# Editing a minibinder against a bacterial cyclic nucleotide-binding domain

The surface this binder covers combines a few strands, a neighboring loop and several helices. Leucines and isoleucines make much of it greasy, with glutamates and arginines scattered among them. It belongs to a bacterial cyclic nucleotide-binding domain-containing protein, and the binder is a 63-residue miniprotein. Nothing here has been assayed: all structures and effects on binding are model predictions.

Target sequence: MLAEDEKHALDPRAGRKEGDPVRILHRELFFKGKTIISQGDEAFRAYYIESGRVEVLINEGGVELKVSELGPGDIFGEMALIDKGPRSATVRALEDTATTVISRDEIEGRIKSIHDKAIRALINLLIARLKDTTRGQAQHYKNLAEFQDRVTGMVDRVHLGVDKKKREDFRAEVEPLLDQLQKVMDRYQKGG

Starting binder: SRERDIKIFYALAKSLGLSEEDRGLFTGVILPIFYPGVPLPPVEELRKAKSPEEVYRLVRRAQ

Backbone model:
């Protein structure tokens, strides 16, 4: 069934039949360089990466900061499924990327249609746990991005103020420190 | 396929930060929402599932 739905997502007639279930798990393709999610936009979809690779970017204070890359088997945009807030990051294809789309509105509609009260209560409990966990992770992610932006800004400000002939020496001294900082950030950013 | 979708839902649970004992439960509970008629395996067995493959086996057994 879902393999056919995936083929239908690539078919011009996908989504055309009233009688077909809404294909919450349908496929979308993005060319290299395509912005899939823009920070600040309304969030209503999550994406599972089937092939390809994307980068996750945070724009903080006008500076775009890359905070991670994601590949096959990874999910992005999942905050949309549990929170109505705006997108917390921009996601852009680093190569041609095939995804499976998970729609919030369809999930919410189907949960409301559940007749079994025990199942509905269990789903709502799990959603509440997800909201608690995701808020903590979103705040942690934002704090890391803010820290990285602040460090980058300090380095740029000093670099611009340093005598032109000393700028390369300055960068050479700073680069190993940034590498060490990145290793620390990586330990806490992955959470695993 | 159902097996592939179970992998997707399990990956989603992991990405959202659910504990290991809740990932299988989330996956098993959410699947019938998209596939009416798919059985819900016993909750206690879903909580013990540590992989999408284990969840798939439980769904098949509950048939």
């Amino acid at each position: 069934m879902l393999a056919e739905d995936e083929k239908h997502a690539l078919d011009p007639r996908a989504g055309r039949k009233e009688g077909d279930p809404v294909r919450i798990l349908h496929r979308e393709l993005f060319f290299k360089g395509k912005t899939i999610i823009s920070q600040g936009d309304e969030a209503f979809r999550a994406y599972y990466i089937e092939s390809g690779r994307v980068e996750v970017l945070i724009n903080e204070g006008g500076v775009e900061l890359k905070v991670s890359e994601l590949g096959p088997g990874d999910i992005f945009g999942e905050m949309a499924l549990i929170d109505k807030g705006p997108r917390s990051a921009t996601v852009r294809a680093l190569e041609d990327t095939a995804t499976t789309v998970i729609s919030r509105d369809e999930i919410e509609g189907r949960i409301k249609s559940i007749h079994d009260k025990a199942i509905r209560a269990l789903i709502n409990l799990l959603i509440a746990r997800l909201k608690d966990t995701t808020r903590g992770q979103a705040q942690h992610y934002k704090n890391l991005a803010e820290f990285q932006d602040r460090v980058t800004g300090m380095v740029d400000r000093v670099h611009l103020g340093v005598d032109k002939k000393k700028r390369e020496d300055f960068r050479a001294e700073v680069e190993p420190l940034l590498d060490q900082l990145q290793k620390v950030m990586d330990r806490y950013q992955k959470g695993g | 396929s159902r097996e592939r979708d179970i992998k997707i839902f399990y990956a989603l649970a992991k990405s959202l930060g659910l504990s290991e004992e809740d990932r299988g439960l989330f996956t098993g509970v959410i699947l019938p929402i998209f596939y009416p008629g798919v059985p819900l395996p016993p909750v206690e067995e879903l909580r013990k599932a540590k992989s999408p493959e284990e969840v798939y086996r439980l769904v098949r057994r509950a048939q």

The binder's first helix lies across the strands, with I8, A11 and L12 facing a patch that includes target Y48, I75 and I102. Its second helix sets F26, V29 and I33 against the helical region around target I123 and L126. Each variant is compared with the reference, the best design up to that point. Residues belong to the binder unless assigned to the target.

## S1D

S1D is predicted to be harmless, leaving binding about the same. Neither serine nor aspartate at the chain's tip holds a lasting contact with the target, so the added charge seems to have little to act on. The reference keeps S1.

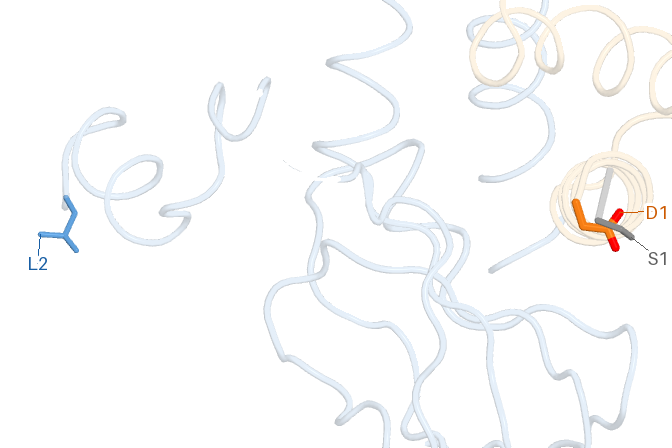
S1D near target L2, with the old side chain in gray, the new one in orange and target residues in blue, as in all the close-ups. Here and below, any dashes link polar atoms that lie close in one sampled model; a bond that most other predictions lack is treated as absent in the text.

## I8S/I33Q/Y35I

The predicted effect of I8S/I33Q/Y35I is negative. In the reference, I8 rests on target Y48, T100 and I102, while I33 meets target R110, I114 and I123. Loop residue Y35 has no steady partner. The variant cannot be placed reliably, plausibly because both helices trade a greasy contact for a polar side chain.

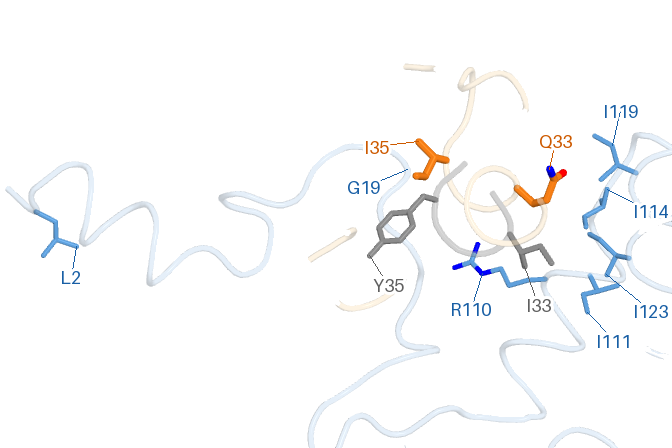
I33Q and Y35I, shown with target residues including R110, I114 and I123.

## D5L/S15W/Y35I

D5L/S15W/Y35I is expected to reduce affinity. D5 originally touches target L25, and S15 sits against target I75 while hydrogen-bonding to target E78. Tryptophan removes that hydroxyl and needs much more room. This could explain the loss, but the binding mode is uncertain and the replacements cannot be separated.

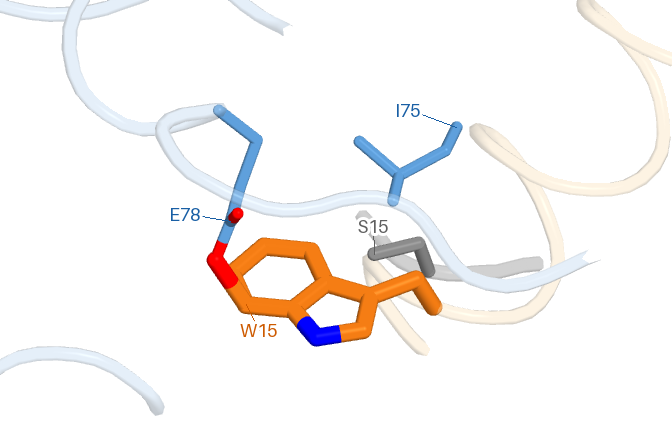
S15W beside target I75 and E78.

## I33W/L40V/V43I

I33W/L40V/V43I is a poorer predicted binder. L40 and V43 only graze target I119 and L122, respectively, whereas I33 is well engaged and also hydrogen-bonds to the backbone-level contact partner, target R110. A large indole may fit badly there, although no dependable arrangement emerges to confirm it.

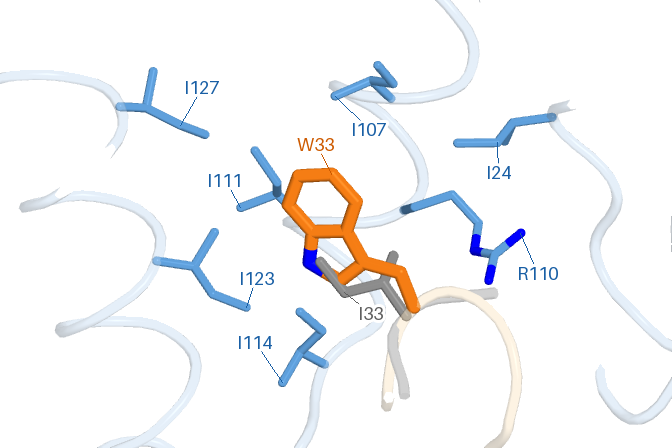
I33W among target residues including I107, R110, I114 and I123.

## R4Y/L16Y/I33L

Together, R4Y/L16Y/I33L are predicted to weaken binding. Tyrosine cannot reproduce the salt bridge from R4 to target E50, L16 gains bulk where it meets target E78 and L130, and I33 changes its branching. With the variant's position unresolved, the cause stays open.

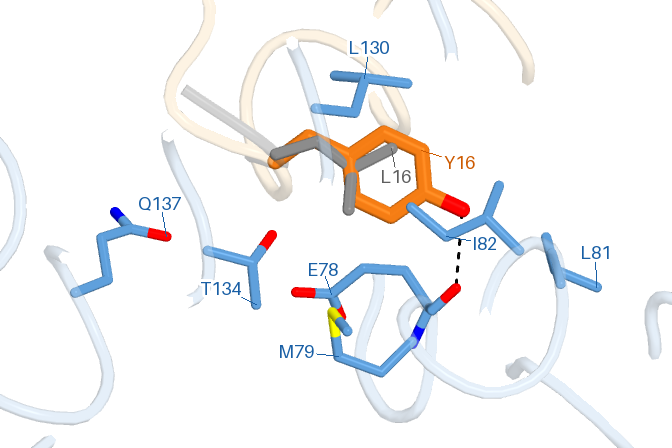
L16Y with target E78, L130 and their neighbors.

## L16S/L18F/Y35L

L16S/L18F/Y35L is predicted to be harmful. L16 and L18, at the end of the first helix and in the following loop, both lean on target L130. Shrinking one and enlarging the other may spoil that shared fit, though this variant also docks too uncertainly to tell. The starting design remains the reference.

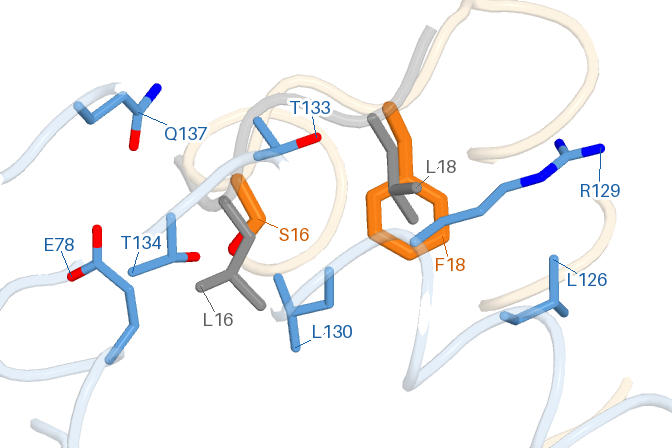
L16S and L18F around target E78, L130 and nearby residues.

## I30M

I30M is expected to enhance affinity. The isoleucine, in the second helix, has no stable target contact, while methionine just reaches target I107. A longer, flexible hydrophobic chain probably suits this gap. Elsewhere, S15 settles against target E78 and D5 loses its contact with target L25. This variant becomes the reference.

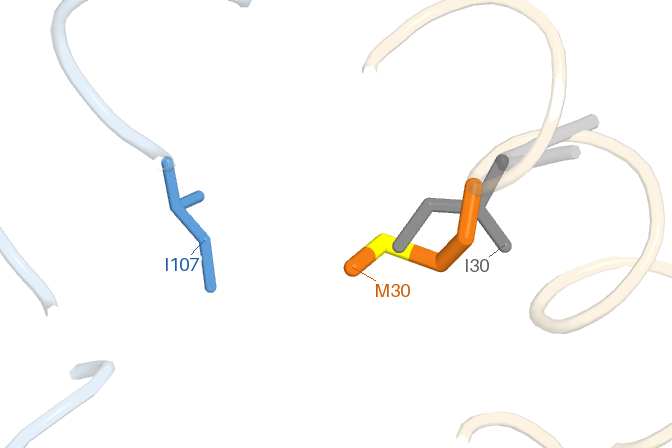
I30M next to target I107.

## R2L/A11R

With R2L/A11R, the predicted effect is negative. Position 2 stays clear of the target. A11 fits against target Y48 and I75; arginine keeps the I75 contact, forms a salt bridge with target D74 and hydrogen-bonds to the backbone of target G73. However, it loses target Y48, while S15 slips off target I75 and I33 trades target I114 for I107. The new polar bonds may not repay the disturbed packing.

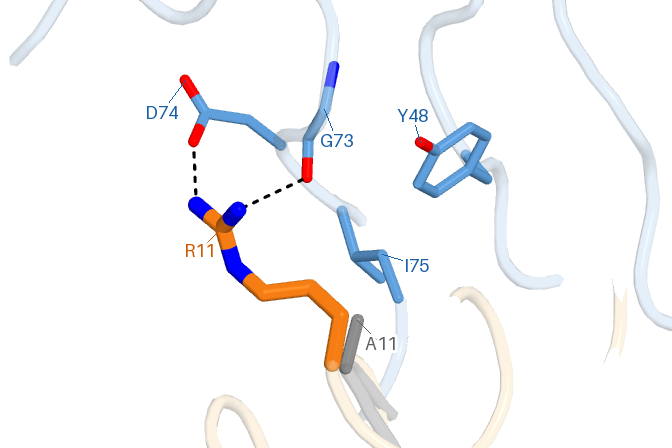
A11R with target Y48, G73, D74 and I75.

## L12F/L18K

L12F/L18K is a better predicted binder. L12 touches target I75 and L81, and phenylalanine extends that reach to target A46, Y47, Y48, E78 and I102. Lysine at 18 preserves the contact with target L130 and adds hydrogen bonds to its backbone and to target T134.

The binder shifts, bringing F9 onto target I102 but drawing V29 away from target L122 and L16 away from target L130. Either replacement could drive the gain, and both enter the reference.

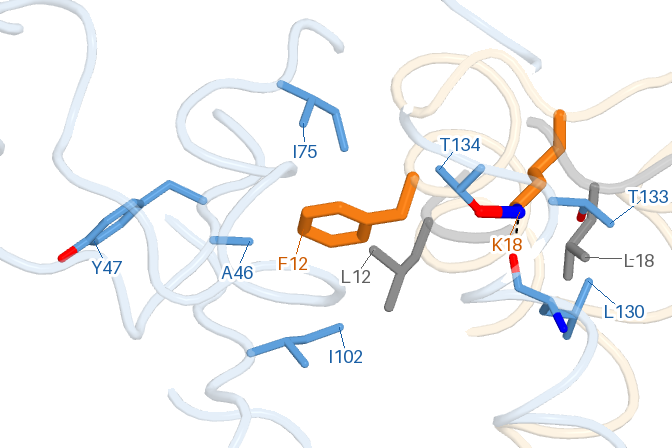
L12F and L18K with target residues including Y47, I75, I102, L130 and T134.

## A11F/L16N/D22F

A11F/L16N/D22F is predicted to weaken binding sharply, and no trustworthy placement is found. In this reference, L16 lies against target E78, I82 and T134, and D22 against target L130. Crowding at A11 and the loss of leucine's greasy surface are both reasonable suspects, but neither is isolated.

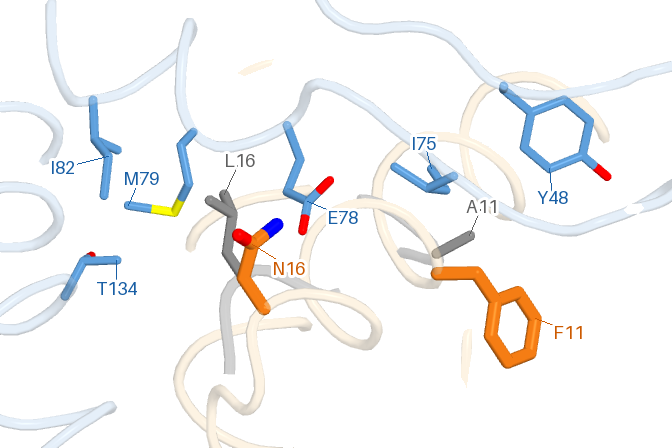
L16N and A11F laid onto the earlier design's pose, with target residues including Y48, I75, E78 and I82.

## F12L/K18L/P32V

F12L/K18L/P32V is predicted to be helpful. The restored leucines give up phenylalanine's broad contacts and lysine's hydrogen bonds. In the second helix, proline's contact with target I123 gives way to a light touch between valine and target I119. The binder shifts again, returning L16 to target L130 and bringing I8 onto target I102.

This new reference differs from the earlier I30M design only by P32V, so valine accounts for the net gain over that design. Its sparse contact explains little; removing a proline may let the helix take a more favorable shape.

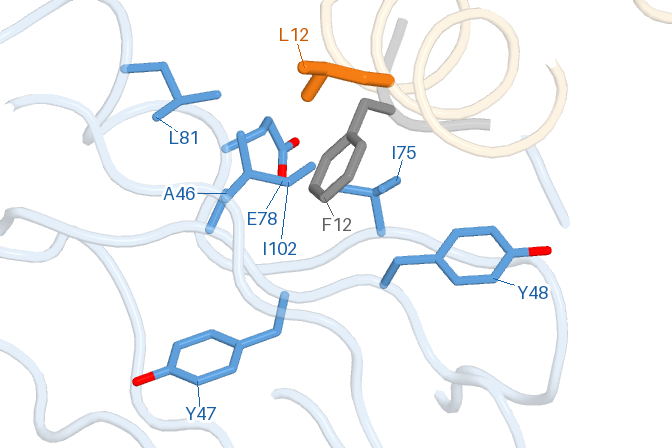
F12L with target Y48, I75, L81, I102 and their neighbors.

## R4P/S19P/R60E

R4P/S19P/R60E is predicted to strengthen binding. This comes despite R4 surrendering its salt bridge with target E50 and its hydrogen bond to target T100. None of the new side chains engages the target steadily, although L18 now leans on target R129 in place of D22, which keeps its salt bridge there.

The contacts do not explain the improvement. Prolines near the start of the first helix and in the loop after it might stiffen the binder usefully. All three replacements carry forward.

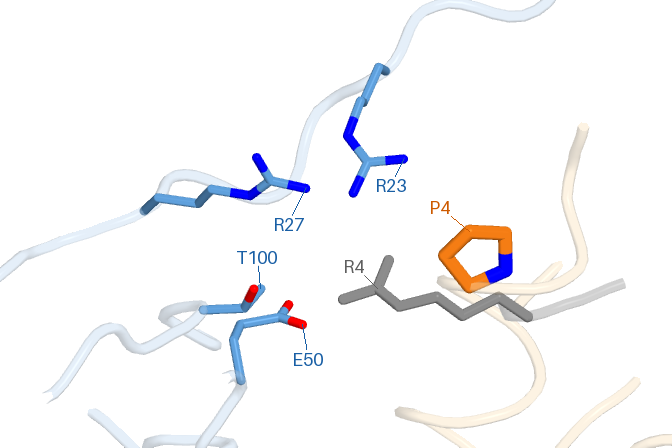
R4P near target R23, R27, E50 and T100.

## A11Y

On its own, A11Y is expected to reduce affinity. Alanine's close fit against target Y48 and I75 becomes a glancing contact with target G73 and I75. Like arginine earlier, tyrosine loses target Y48, suggesting that this site has little room for a large side chain.

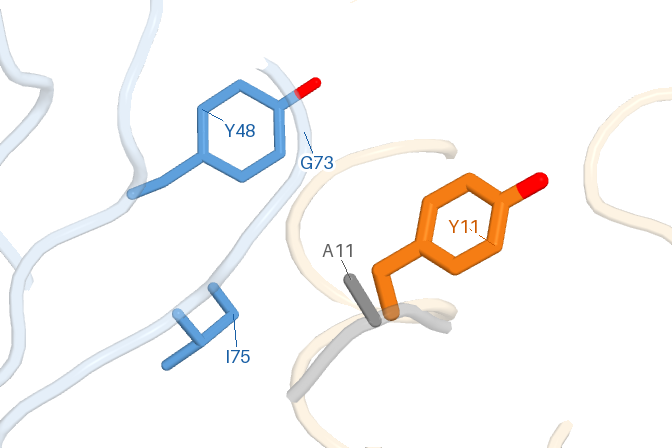
A11Y beside target Y48, G73 and I75.

## E21Q

The predicted effect of E21Q is neutral. This second-helix position has no persistent partner with either residue, so its charge appears to matter little. E21 stays.

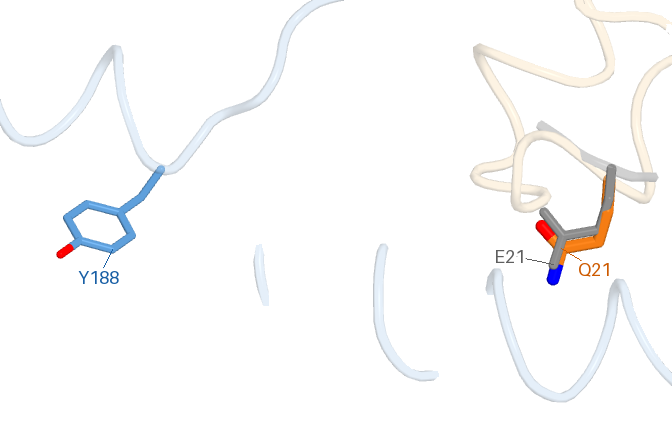
E21Q shown with target Y188.

## D5E/L16A/D22K

D5E/L16A/D22K is a much poorer predicted binder. D5 only brushes target R23 and L25, but the other positions have more to lose. Alanine removes most of the side chain that meets target E78 and L130, and lysine puts a positive charge where D22 paired with target R129. Both could hurt, though the variant's binding mode is too uncertain to check.

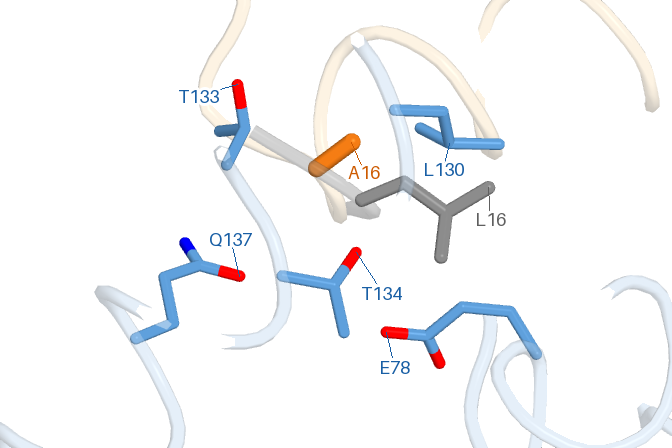
L16A with target E78, L130, T133, T134 and Q137.

## I8R/Y35R

For I8R/Y35R, the predicted effect is strongly negative. I8 nestles among target L25, Y48, T100 and I102, and Y35 by now touches target P21. The variant binds in a different orientation, leaving R8 against target G73. R35 pairs with target E50 and hydrogen-bonds to target T100, but also approaches the like charge of target R27. A charged residue probably cannot occupy the largely hydrophobic site that held I8.

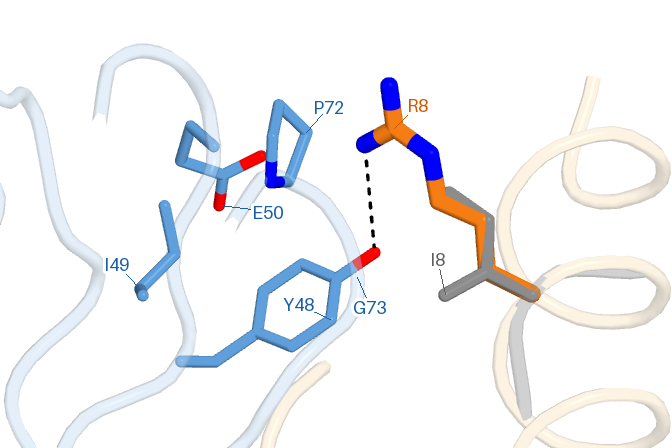
I8R with the old binder laid onto the new pose, showing target Y48, I49, E50, P72 and G73.

## S15H/P19F/V29L

S15H/P19F/V29L is predicted to be harmful. Histidine still meets target I75 and E78 and adds contacts with target D74 and Q137, but the hydrogen bond to E78 is gone. Position 19 remains unengaged, and leucine keeps valine's partners, target L122, I123 and L126. L18 loses target R129. The missing hydrogen bond or a looser loop could be responsible, and the reference is unchanged.

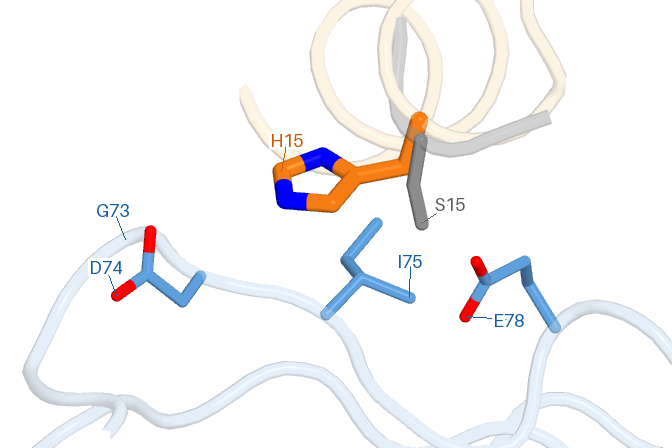
S15H with target G73, D74, I75 and E78.

## The resulting design

The best design carries R4P/S19P/I30M/P32V/R60E. It is a far better predicted binder than the start, with a confidently modelled interface.

Final binder: SREPDIKIFYALAKSLGLPEEDRGLFTGVMLVIFYPGVPLPPVEELRKAKSPEEVYRLVERAQ

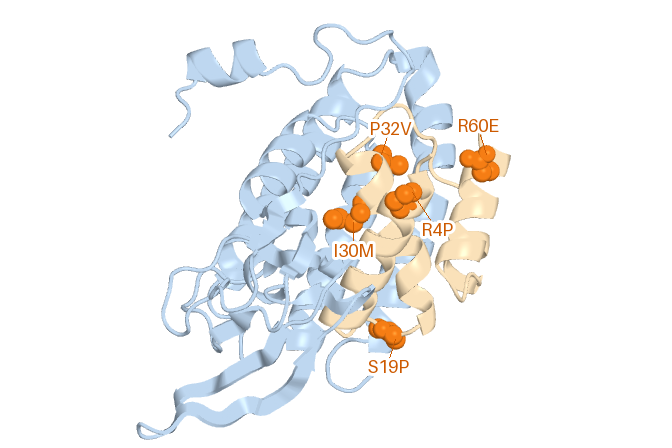
The final complex, with the target in pale blue, the binder in pale orange and side chains that differ from the start as orange spheres.

## What this target wants

The predictions favor hydrophobic side chains fitted to the available space. On the first helix, that means isoleucine at 8 against target Y48 and I102, a small alanine at 11, and leucine at 12 against target I75 and L81, where phenylalanine also fits. L16, L18 and F26 gather around target L130. V29, I33 and F34 cover the helical region, with methionine at 30 reaching target I107 and valine preferred over proline at 32.

The polar contacts that remain are S15 with target E78 and D22 with target R129, though neither is tested alone. The salt bridge from position 4 appears dispensable, and positions 1 and 21 tolerate the charge changes tried.

The clearest thing to avoid is bulk at 11. Variants that make 8 polar or replace L16 or I33 also consistently fare worse in the predictions, although always alongside other replacements. New salt bridges appear to be a poor trade when they come at the cost of the hydrophobic fit.